# A nanobody against an Entamoeba FERM domain-containing protein

## The starting interface

The target was a FERM domain-containing protein from Entamoeba, possibly a single domain of it, and the binder was a 118-residue nanobody.

Target sequence: MTKVVTMRIRFPKTYPVIYKTLRVDGELTVKASIEFIAEALHMPPEDGIGLYLPSAKKWLDNGTTLATYQEDIGEEDNVEYKYLNGKDEEEEEGNKKKKSGGCIFL

Starting nanobody: QVQLQESGGGLVQAGGSLRLSCTTSGFTGSLQLISWFRQAPGEEREFVGRIDSLDGSTRYADSVKGRFTISRDNAKNTFYLQMNSLKTEDTAVYYCAAFDYETDDLYWGQGTQVTVSS

This is the structural model for those sequences.
């Protein structure tokens, strides 16, 4: 029996695709899944990329198998393939909300 | 058959300009995201910029902002990368890529060499 996780994935704005649906071996760790996804796009694997579930507001743990999250992933419209430090998000046209001002950055 | 061909690469002096072309064929429509990437020897492929045909919006890597411009000629199915104020660090093979909104497919070109001499 093959443990396959199917995900519609959204990518950073520096990637050649907006989204893509991929079938990933659920026995891979999340970290290995991220590397597999990069290879599928012919992009280099990058440090500091994570998988994020936007409705659940949850980062997937790199050391955990992808299949562990299969039900959580199934409840999402998209899984986000994005930088952990929010690097790409500060380039969202019209300046990142830098004027969100006064917010504590502690 | 979707195909992308880059052209316009060559040797240019630092401070000079060069225009690359990416000619697209075989797409069934005109809705694509067109990206430029580059890869220097011993380096990984890196983002240069992109243009989204849905709204004409562009985005550029910080290293090229203000120097490089992407534009489109829909009549010829050609996209351009205008490179000004070239630096030796811009030496690389330049690739175009197309994401087709209608099919969700990604296509890569073969690349064109740009060499910037001091």
């Amino acid at each position: 029996m093959t443990k396959v996780v199917t995900m519609r994935i959204r990518f950073p704005k520096t990637y050649p695709v907006i989204y893509k649906t991929l079938r990933v071996d659920g026995e891979l760790t999340v970290k290995a899944s991220i590397e597999f996804i990069a290879e599928a796009l012919h992009m280099p694997p990058e440090d500091g990329i994570g998988l994020y579930l936007p409705s659940a507001k949850k980062w997937l743990d790199n050391g955990t198998t992808l299949a562990t999250y299969q039900e959580d992933i199934g409840e999402e419209d998209n899984v986000e393939y994005k930088y952990l430090n929010g690097k790409d998000e500060e380039e969202e046209e019209g300046n990142k909300k830098k004027k969100s001002g006064g917010c504590i950055f502690l | 058959q979707v195909q992308l061909q880059e052209s316009g690469g060559g040797l240019v002096q630092a401070g000079g300009s060069l225009r690359l072309s990416c000619t697209t064929s075989g797409f069934t429509g005109s809705l694509q995201l067109i990206s430029w990437f580059r890869q220097a020897p011993g380096e990984e492929r890196e983002f240069v910029g992109r243009i989204d045909s849905l709204d004409g919006s562009t985005r550029y890597a910080d290293s090229v902002k203000g120097r490089f411009t992407i534009s489109r000629d829909n009549a010829k199915n050609t996209f351009y990368l205008q490179m000004n104020s070239l630096k030796t660090e811009d030496t690389a093979v330049y690739y175009c890529a197309a994401f087709d909104y209608e099919t969700d497919d990604l296509y890569w070109g073969q690349g064109t060499q740009v060499t910037v001499s001091s």

Numbering runs sequentially along each chain and follows no antibody scheme. Every structure and effect described here was computed, not measured.

The starting design lay across a target loop and the strand following it. The binder's Leu33, Ser35, Phe99, Tyr101 and Leu106 gathered around the target's hydrophobic Pro16, Val17, Ile18 and Tyr19, while Asp104 in CDR3 made a backbone hydrogen bond to target Lys20. In CDR2, Arg50 and Arg59 lay against target Lys13, and Arg50 bonded to the loop's backbone. Framework residues Phe37, Glu44, Phe47 and Trp108 extended the footprint over target Thr14 to Pro16 and Leu41 to Pro44.

Each mutant was built on the best design so far, called the parent, and compared with it.

## The target's central loop and strand

The Gly29Ser, Tyr101Arg and Asp104Glu form of the binder was predicted to grip the target more tightly. Glu104 kept the aspartate's contacts, leaned on target Lys20 and added hydrogen bonds to target Thr21, plausibly through its longer reach. Arg101 traded contact with target Ile18 for a backbone hydrogen bond to Tyr19, while binder Gln32 took up Ile18 and binder Leu33 reached target Pro16. Position 29 had no lasting contact in either form. All three changes were carried forward.

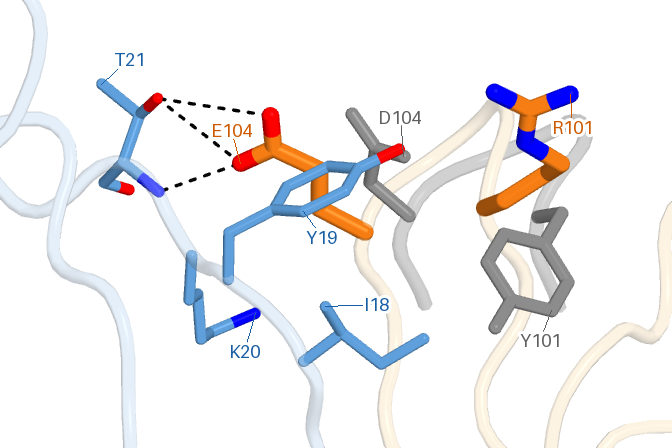
Asp104Glu and Tyr101Arg, with old side chains in gray, new ones in orange, and target Ile18 to Thr21 in blue. The close-ups each come from a single predicted structure, whose polar contacts are dashed; the description keeps to bonds found in a majority of the models.

For the Leu33Val and Ser35Ile mutant, expected binding was far weaker than the parent's. Leu33 had covered target Pro16, Val17 and Ile18, with Ser35 beside the proline. The mutant could not be placed reliably, but these β-branched side chains may have fitted poorly, one too short and the other too bulky.

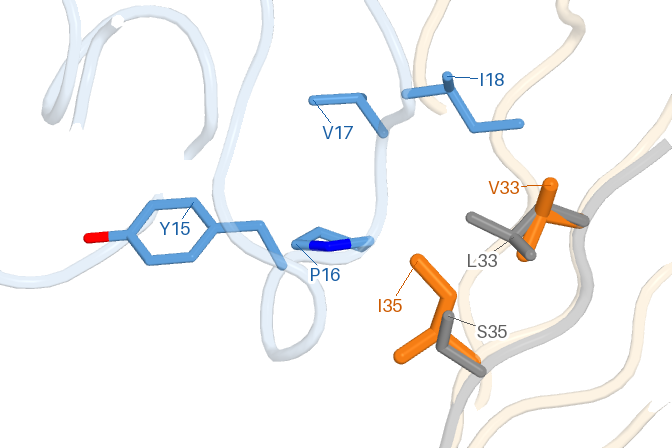
Leu33Val and Ser35Ile overlaid on the parent's pose, near target Tyr15 to Ile18.

Combining Arg50Lys, Ala97Gly and Glu104Arg was likely a major setback. No dependable binding arrangement emerged. Lysine may not have reproduced Arg50's hydrogen bonds to the backbone of target Lys13 and Tyr15, and arginine at 104 replaced a hydrogen-bond acceptor with a donor beside target Thr21. Ala97 had only grazed target Pro16.

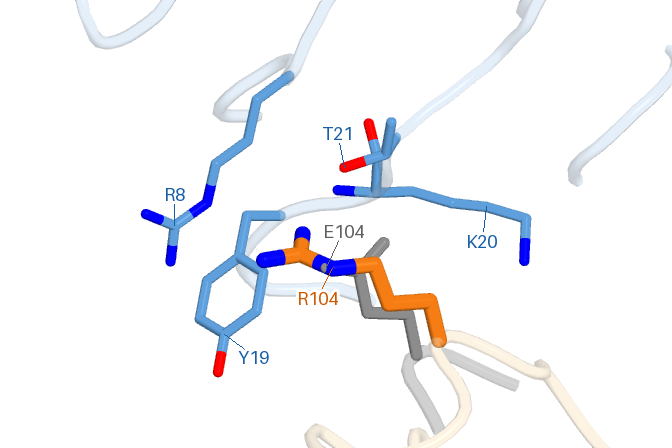
Glu104Arg superimposed on the parent's pose, with target Arg8, Tyr19, Lys20 and Thr21.

With Ser35Ala, Glu104Lys and Leu106Arg, predicted binding weakened sharply. The mutant's placement was uncertain, but in the parent Leu106 sat among target Pro16, Val17 and Leu41, where a charge would be costly to bury. Lys104 would also have faced target Lys20, and Ala35 removed a hydroxyl beside the proline.

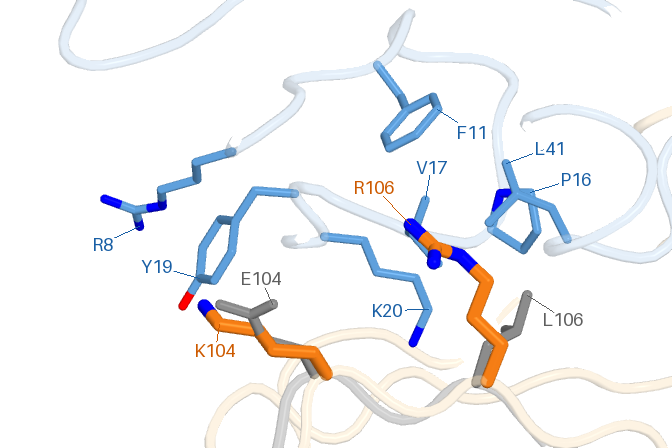
Leu106Arg and Glu104Lys on the parent's pose, near target Pro16, Val17, Lys20 and Leu41.

Modelled binding of the target after Gln32Glu, Phe99Trp and Arg101Phe improved. Trp99 covered target Val17, Ile18 and Tyr19 as phenylalanine had, and added a hydrogen bond to the Tyr19 backbone. An indole offers both a hydrophobic face and an NH donor, making this a plausible source of the gain, though it was not tested alone. Phe101 kept the backbone bond to target Tyr19, while Glu32 only brushed target Ile18. This mutant became the parent.

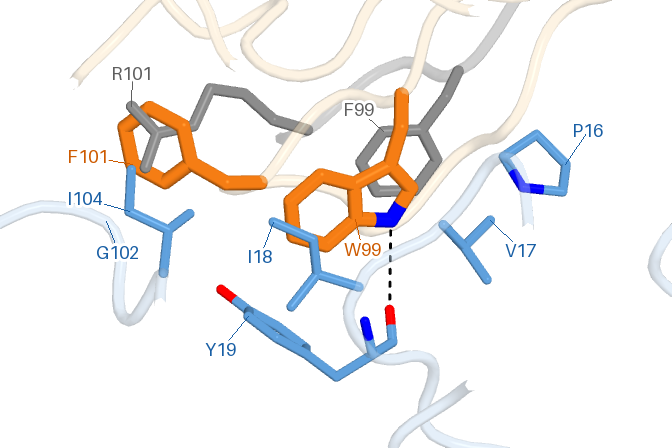
Phe99Trp and Arg101Phe beside target Pro16, Val17, Ile18 and Tyr19.

## Around target Pro16, Val17 and Ile18

The Glu32Val, Leu33Asp and Asp52Glu form was predicted to hold the target far less tightly. None of the new residues kept a stable contact, and the binder shifted, losing Ser35's contact with target Pro16 and framework contacts with target Met43 and Pro44. Positions 32 and 52 had been marginal, so the likeliest cause was a carboxylate replacing Leu33 on a hydrophobic surface.

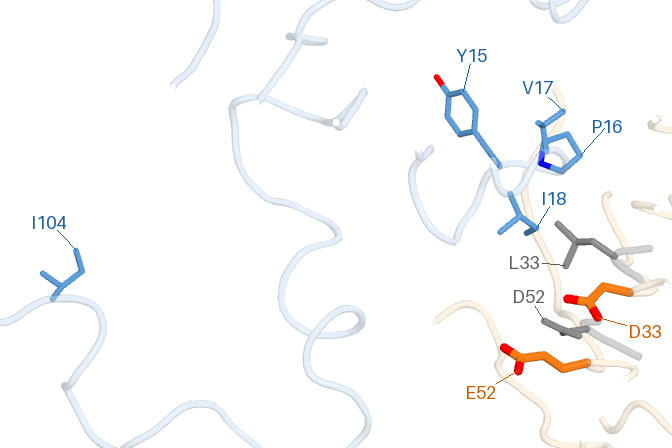
Leu33Asp and Asp52Glu with target Tyr15, Pro16, Val17 and Ile18.

Pairing Leu33Ile with Trp99Phe was likely a large step backward. Ile33 reached target Ile18 but no longer Pro16 or Val17, and Phe99 kept its packing without the hydrogen bond to target Tyr19. The binder moved, shedding further contacts with target Lys13, Pro16 and Met43. Both replacements were hydrophobic, which suggested that shape and hydrogen bonding also mattered here.

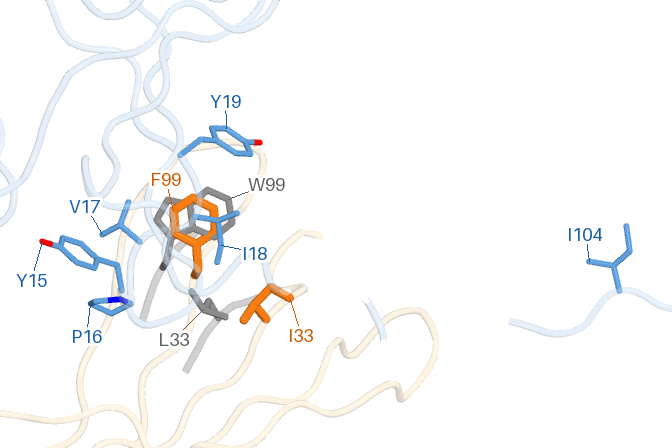
Trp99Phe and Leu33Ile along target Tyr15 to Tyr19.

With Asp55Phe, Ser57His and Leu106Trp, computed binding fell steeply, and no trustworthy complex resulted. Positions 55 and 57 had made no persistent contact. Suspicion therefore rested on tryptophan being too large for Leu106's place among target Pro16, Val17 and Leu41, although an altered CDR2 shape remained possible.

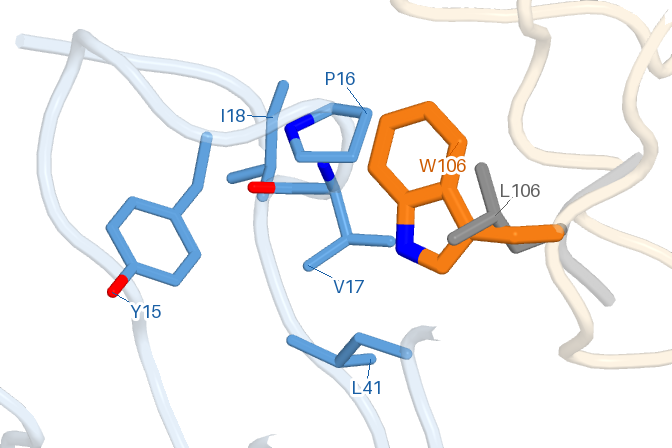
Leu106Trp overlaid on the parent's pose, among target Pro16, Val17 and Leu41.

## Polar contacts along the loop and strand

Predicted binding after Asp52His, Ala97Met and Glu104Phe deteriorated greatly. The binder's position was unresolved, but a phenyl ring could not have replaced the glutamate side chain in hydrogen bonding to target Thr21. Methionine may also have crowded target Pro16, while Asp52 had only skimmed target Ile18.

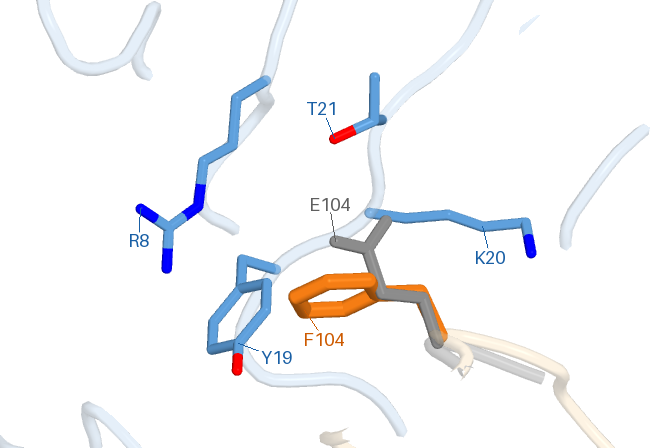
Glu104Phe placed on the parent's pose, beside target Tyr19, Lys20 and Thr21.

The Arg50Gln and Trp99Arg form was modelled as gripping much more loosely, with no settled orientation. Glutamine is shorter than arginine and may have fallen short of the backbone at target Lys13 and Tyr15. Arg99 could still donate hydrogen bonds, but it put a charge where an aromatic face had covered target Val17 to Tyr19.

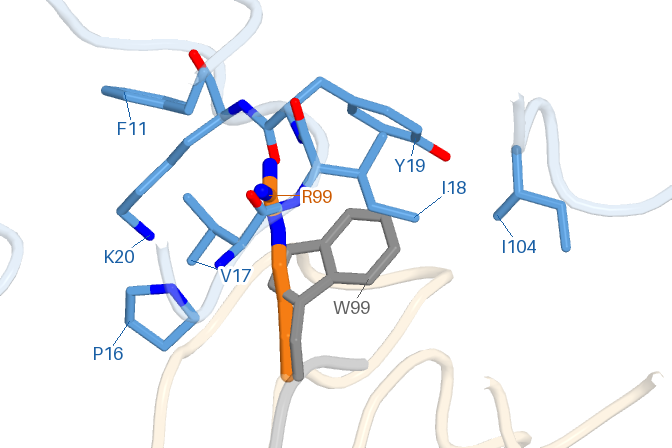
Trp99Arg superimposed on the parent's pose, near target Val17, Ile18 and Tyr19.

For the Arg50Pro and Phe101Glu mutant, binding was expected to be much weaker than the parent's. No reliable geometry was available to explain it. Proline lacks the donors Arg50 had offered the target loop and could distort the nanobody's own strand. Phe101 had bonded to target Tyr19 through its backbone, so the glutamate's share was harder to judge.

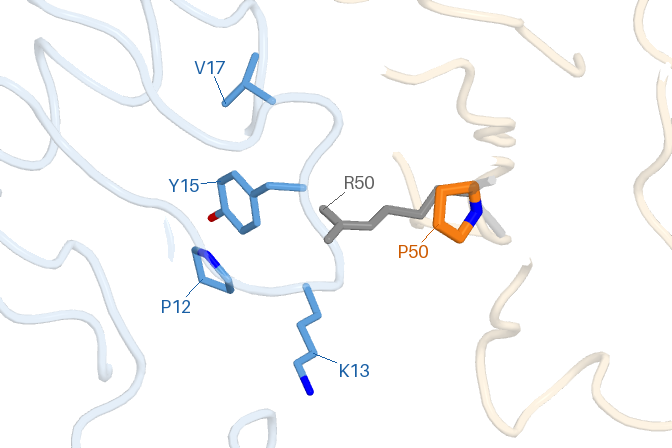
Arg50Pro on the parent's pose, with target Pro12, Lys13, Tyr15 and Val17.

## The CDR3 face

Glu32Val, Glu104Gln and Leu106Phe together were likely a severe setback. The mutant docked in no convincing way. A rigid ring may have suited the space by target Val17 and Leu41 less well than leucine, and glutamine removed a negative charge beside target Lys20. Glu32 had little contact to lose.

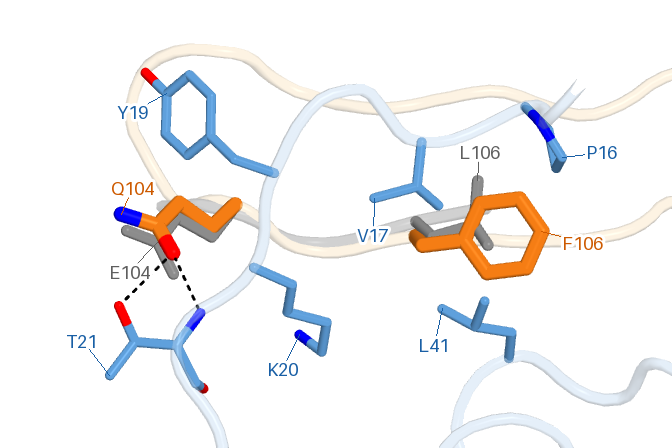
Glu104Gln and Leu106Phe with target Pro16, Val17, Lys20, Thr21 and Leu41.

With Leu33Ile, Phe101Gly and Leu106Met, modelled binding weakened greatly. Met106 retained leucine's partners and Gly101 kept the backbone bond to target Tyr19, but Ile33 again lost target Pro16 and Val17. That repetition pointed to a preference for leucine's shape at 33, though the added flexibility of glycine and methionine may also have been costly.

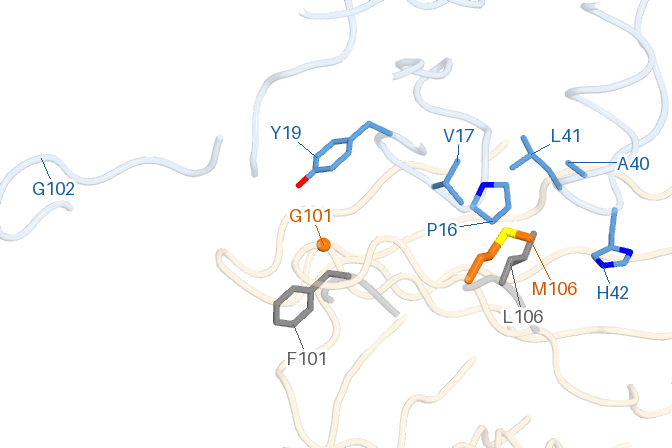
Leu106Met and Phe101Gly near target Pro16, Val17, Tyr19 and Leu41.

Computed binding after Trp99Phe, Glu102Val and Glu104Gln deteriorated sharply. Phe99 retained only target Val17, losing Ile18 and Tyr19 along with the hydrogen bond. Gln104 kept the bonds involving backbone atoms but lost the one to the side chain of target Thr21. Binder position 102 had no regular contact either way, so the damage probably lay in a looser hold on the strand.

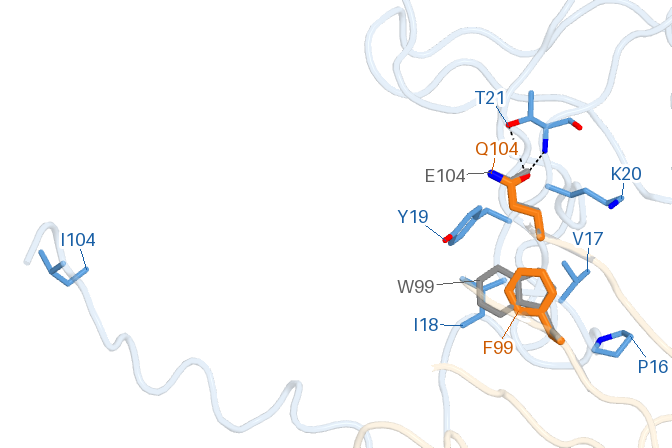
Glu104Gln and Trp99Phe along target Pro16 to Thr21.

## Binder position 35 and the surrounding loops

The Ser35Gly, Asp55Pro and Phe101Ile form was predicted to grip far less tightly. Gly35 left target Pro16, the binder shifted, and its Leu33 came away from target Pro16 to Ile18. Pro55 remained out of steady contact. Ile101 gained packing against target Tyr19 and binder Asp52 formed a salt bridge with target Lys13, but these apparently could not make up for the hydrophobic center.

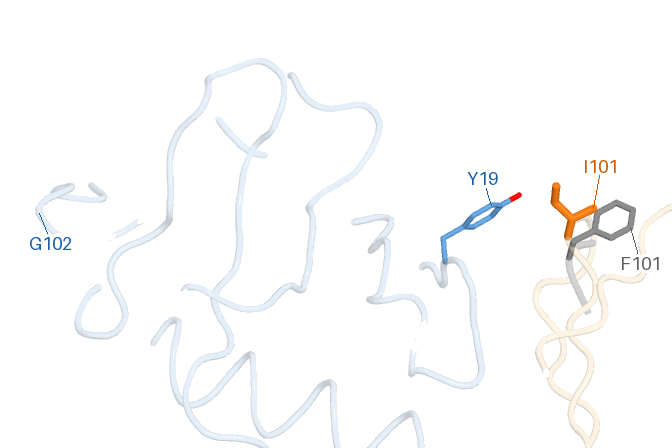
Phe101Ile beside target Tyr19 and Gly102.

For the Ser35Val, Phe101Ser and Glu104Gly mutant, expected binding was far below the parent's, and its placement stayed doubtful. Glycine removed the side chain that had lain along target Tyr19 and Lys20 and reached Thr21. Together with Ser101 it may have loosened CDR3, while valine may have fitted poorly against target Pro16.

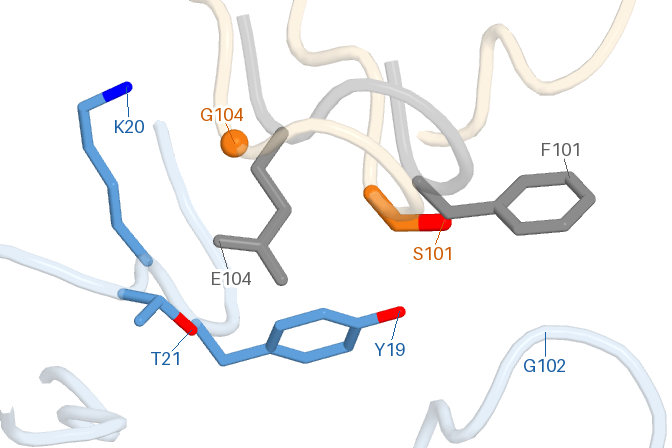
Glu104Gly and Phe101Ser overlaid on the parent's pose, with target Tyr19 to Thr21.

## CDR2 and target Lys13

The set of Glu32Ala, Ser35Asn and Arg50Leu was likely a heavy loss. Leu50 could not hydrogen-bond to the loop and merely grazed target Tyr15, which also lost contact with binder Phe37. Ala32 gave up a faint contact with target Ile18. Asn35 added a hydrogen bond to the backbone of target Pro16, seemingly too little to replace the arginine's hold.

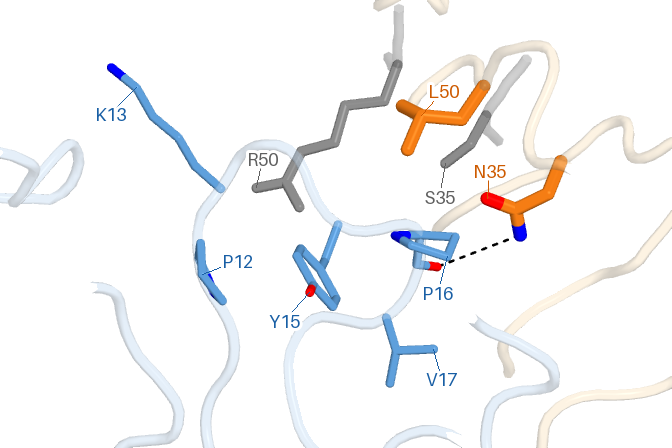
Arg50Leu and Ser35Asn near target Lys13, Tyr15 and Pro16.

With Leu33Ile, Arg50Gly and Phe101Tyr, predicted binding dropped steeply, leaving no credible bound structure. Isoleucine at 33 had already covered less of the target loop in earlier mutants, and glycine removed Arg50's side chain outright. Any effect of the added hydroxyl at 101 could not be separated from these.

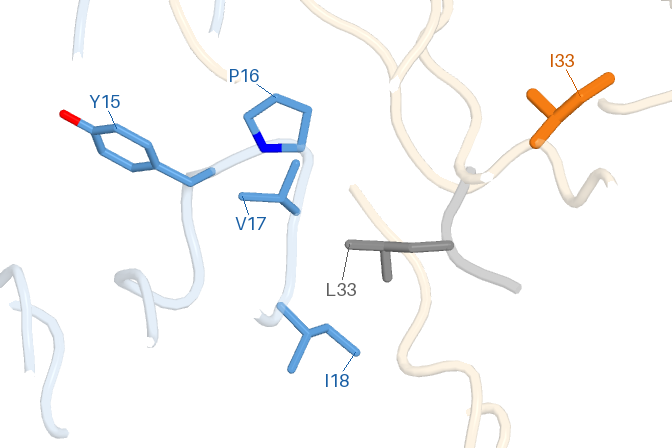
Leu33Ile placed on the parent's pose, against target Tyr15 to Ile18.

Modelled binding after Ser53Leu and Arg59Tyr improved. Arg59 had held a positive charge close to target Lys13, whereas tyrosine lay against the same lysine without one, so relief of repulsion was the likeliest explanation. Position 53 had no sustained contact before or after, though an indirect contribution was possible. The gain came even as binder Ser35 lost target Pro16 and binder Arg50 lost its bond to the target's Tyr15 backbone. Both changes were kept.

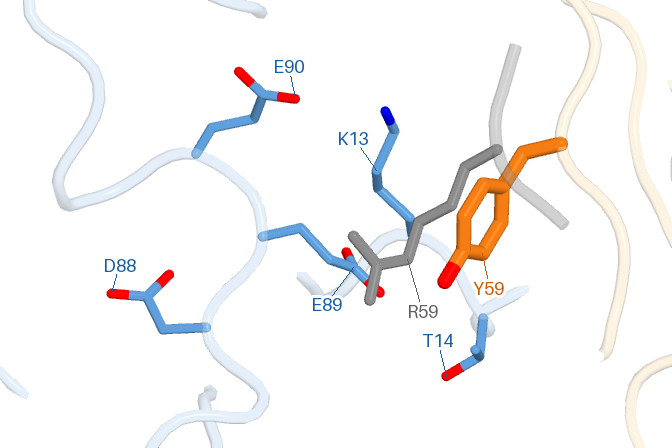
Arg59Tyr with target Lys13, Thr14 and Asp88 to Glu90.

## The whole interface

That mutant was the best design overall, carrying Gly29Ser, Gln32Glu, Ser53Leu, Arg59Tyr, Phe99Trp, Tyr101Phe and Asp104Glu relative to the start. Its interface was modelled with confidence, and its predicted binding was far better than the starting design's.

Final nanobody: QVQLQESGGGLVQAGGSLRLSCTTSGFTSSLELISWFRQAPGEEREFVGRIDLLDGSTYYADSVKGRFTISRDNAKNTFYLQMNSLKTEDTAVYYCAAWDFETEDLYWGQGTQVTVSS

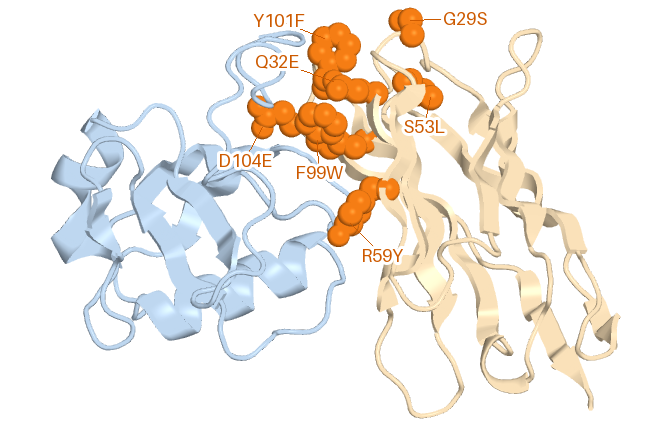
The final complex, with the target in pale blue, the binder in pale orange and side chains that differ from the start as orange spheres.

The predictions favored a close hydrophobic fit over target Pro16 to Tyr19, with hydrogen bonds on either side. Because changes always came in groups, preferences at single positions remain inferences. At the center, the favored binder residues were leucine at 33 and 106 and tryptophan at 99, whose indole both packed and donated a hydrogen bond. Along the strand, glutamate at 104 supplied an acceptor long enough to reach target Thr21, and position 101 bonded through its backbone with several different side chains. Near target Lys13, the best pairing was arginine at 50, bonding to the backbone, with a neutral aromatic at 59. Framework Phe37, Glu44, Phe47 and Trp108 also carried the interface but were never varied.

The predictions disfavored mutants with charge or altered shape at 33 and 106, even when the substitution looked conservative. They also went against every mutant that replaced Arg50, Trp99 or Glu104, or the small residues Ser35 and Ala97 near target Pro16. New contacts at the edge did not appear to repay a loss of packing on the central loop.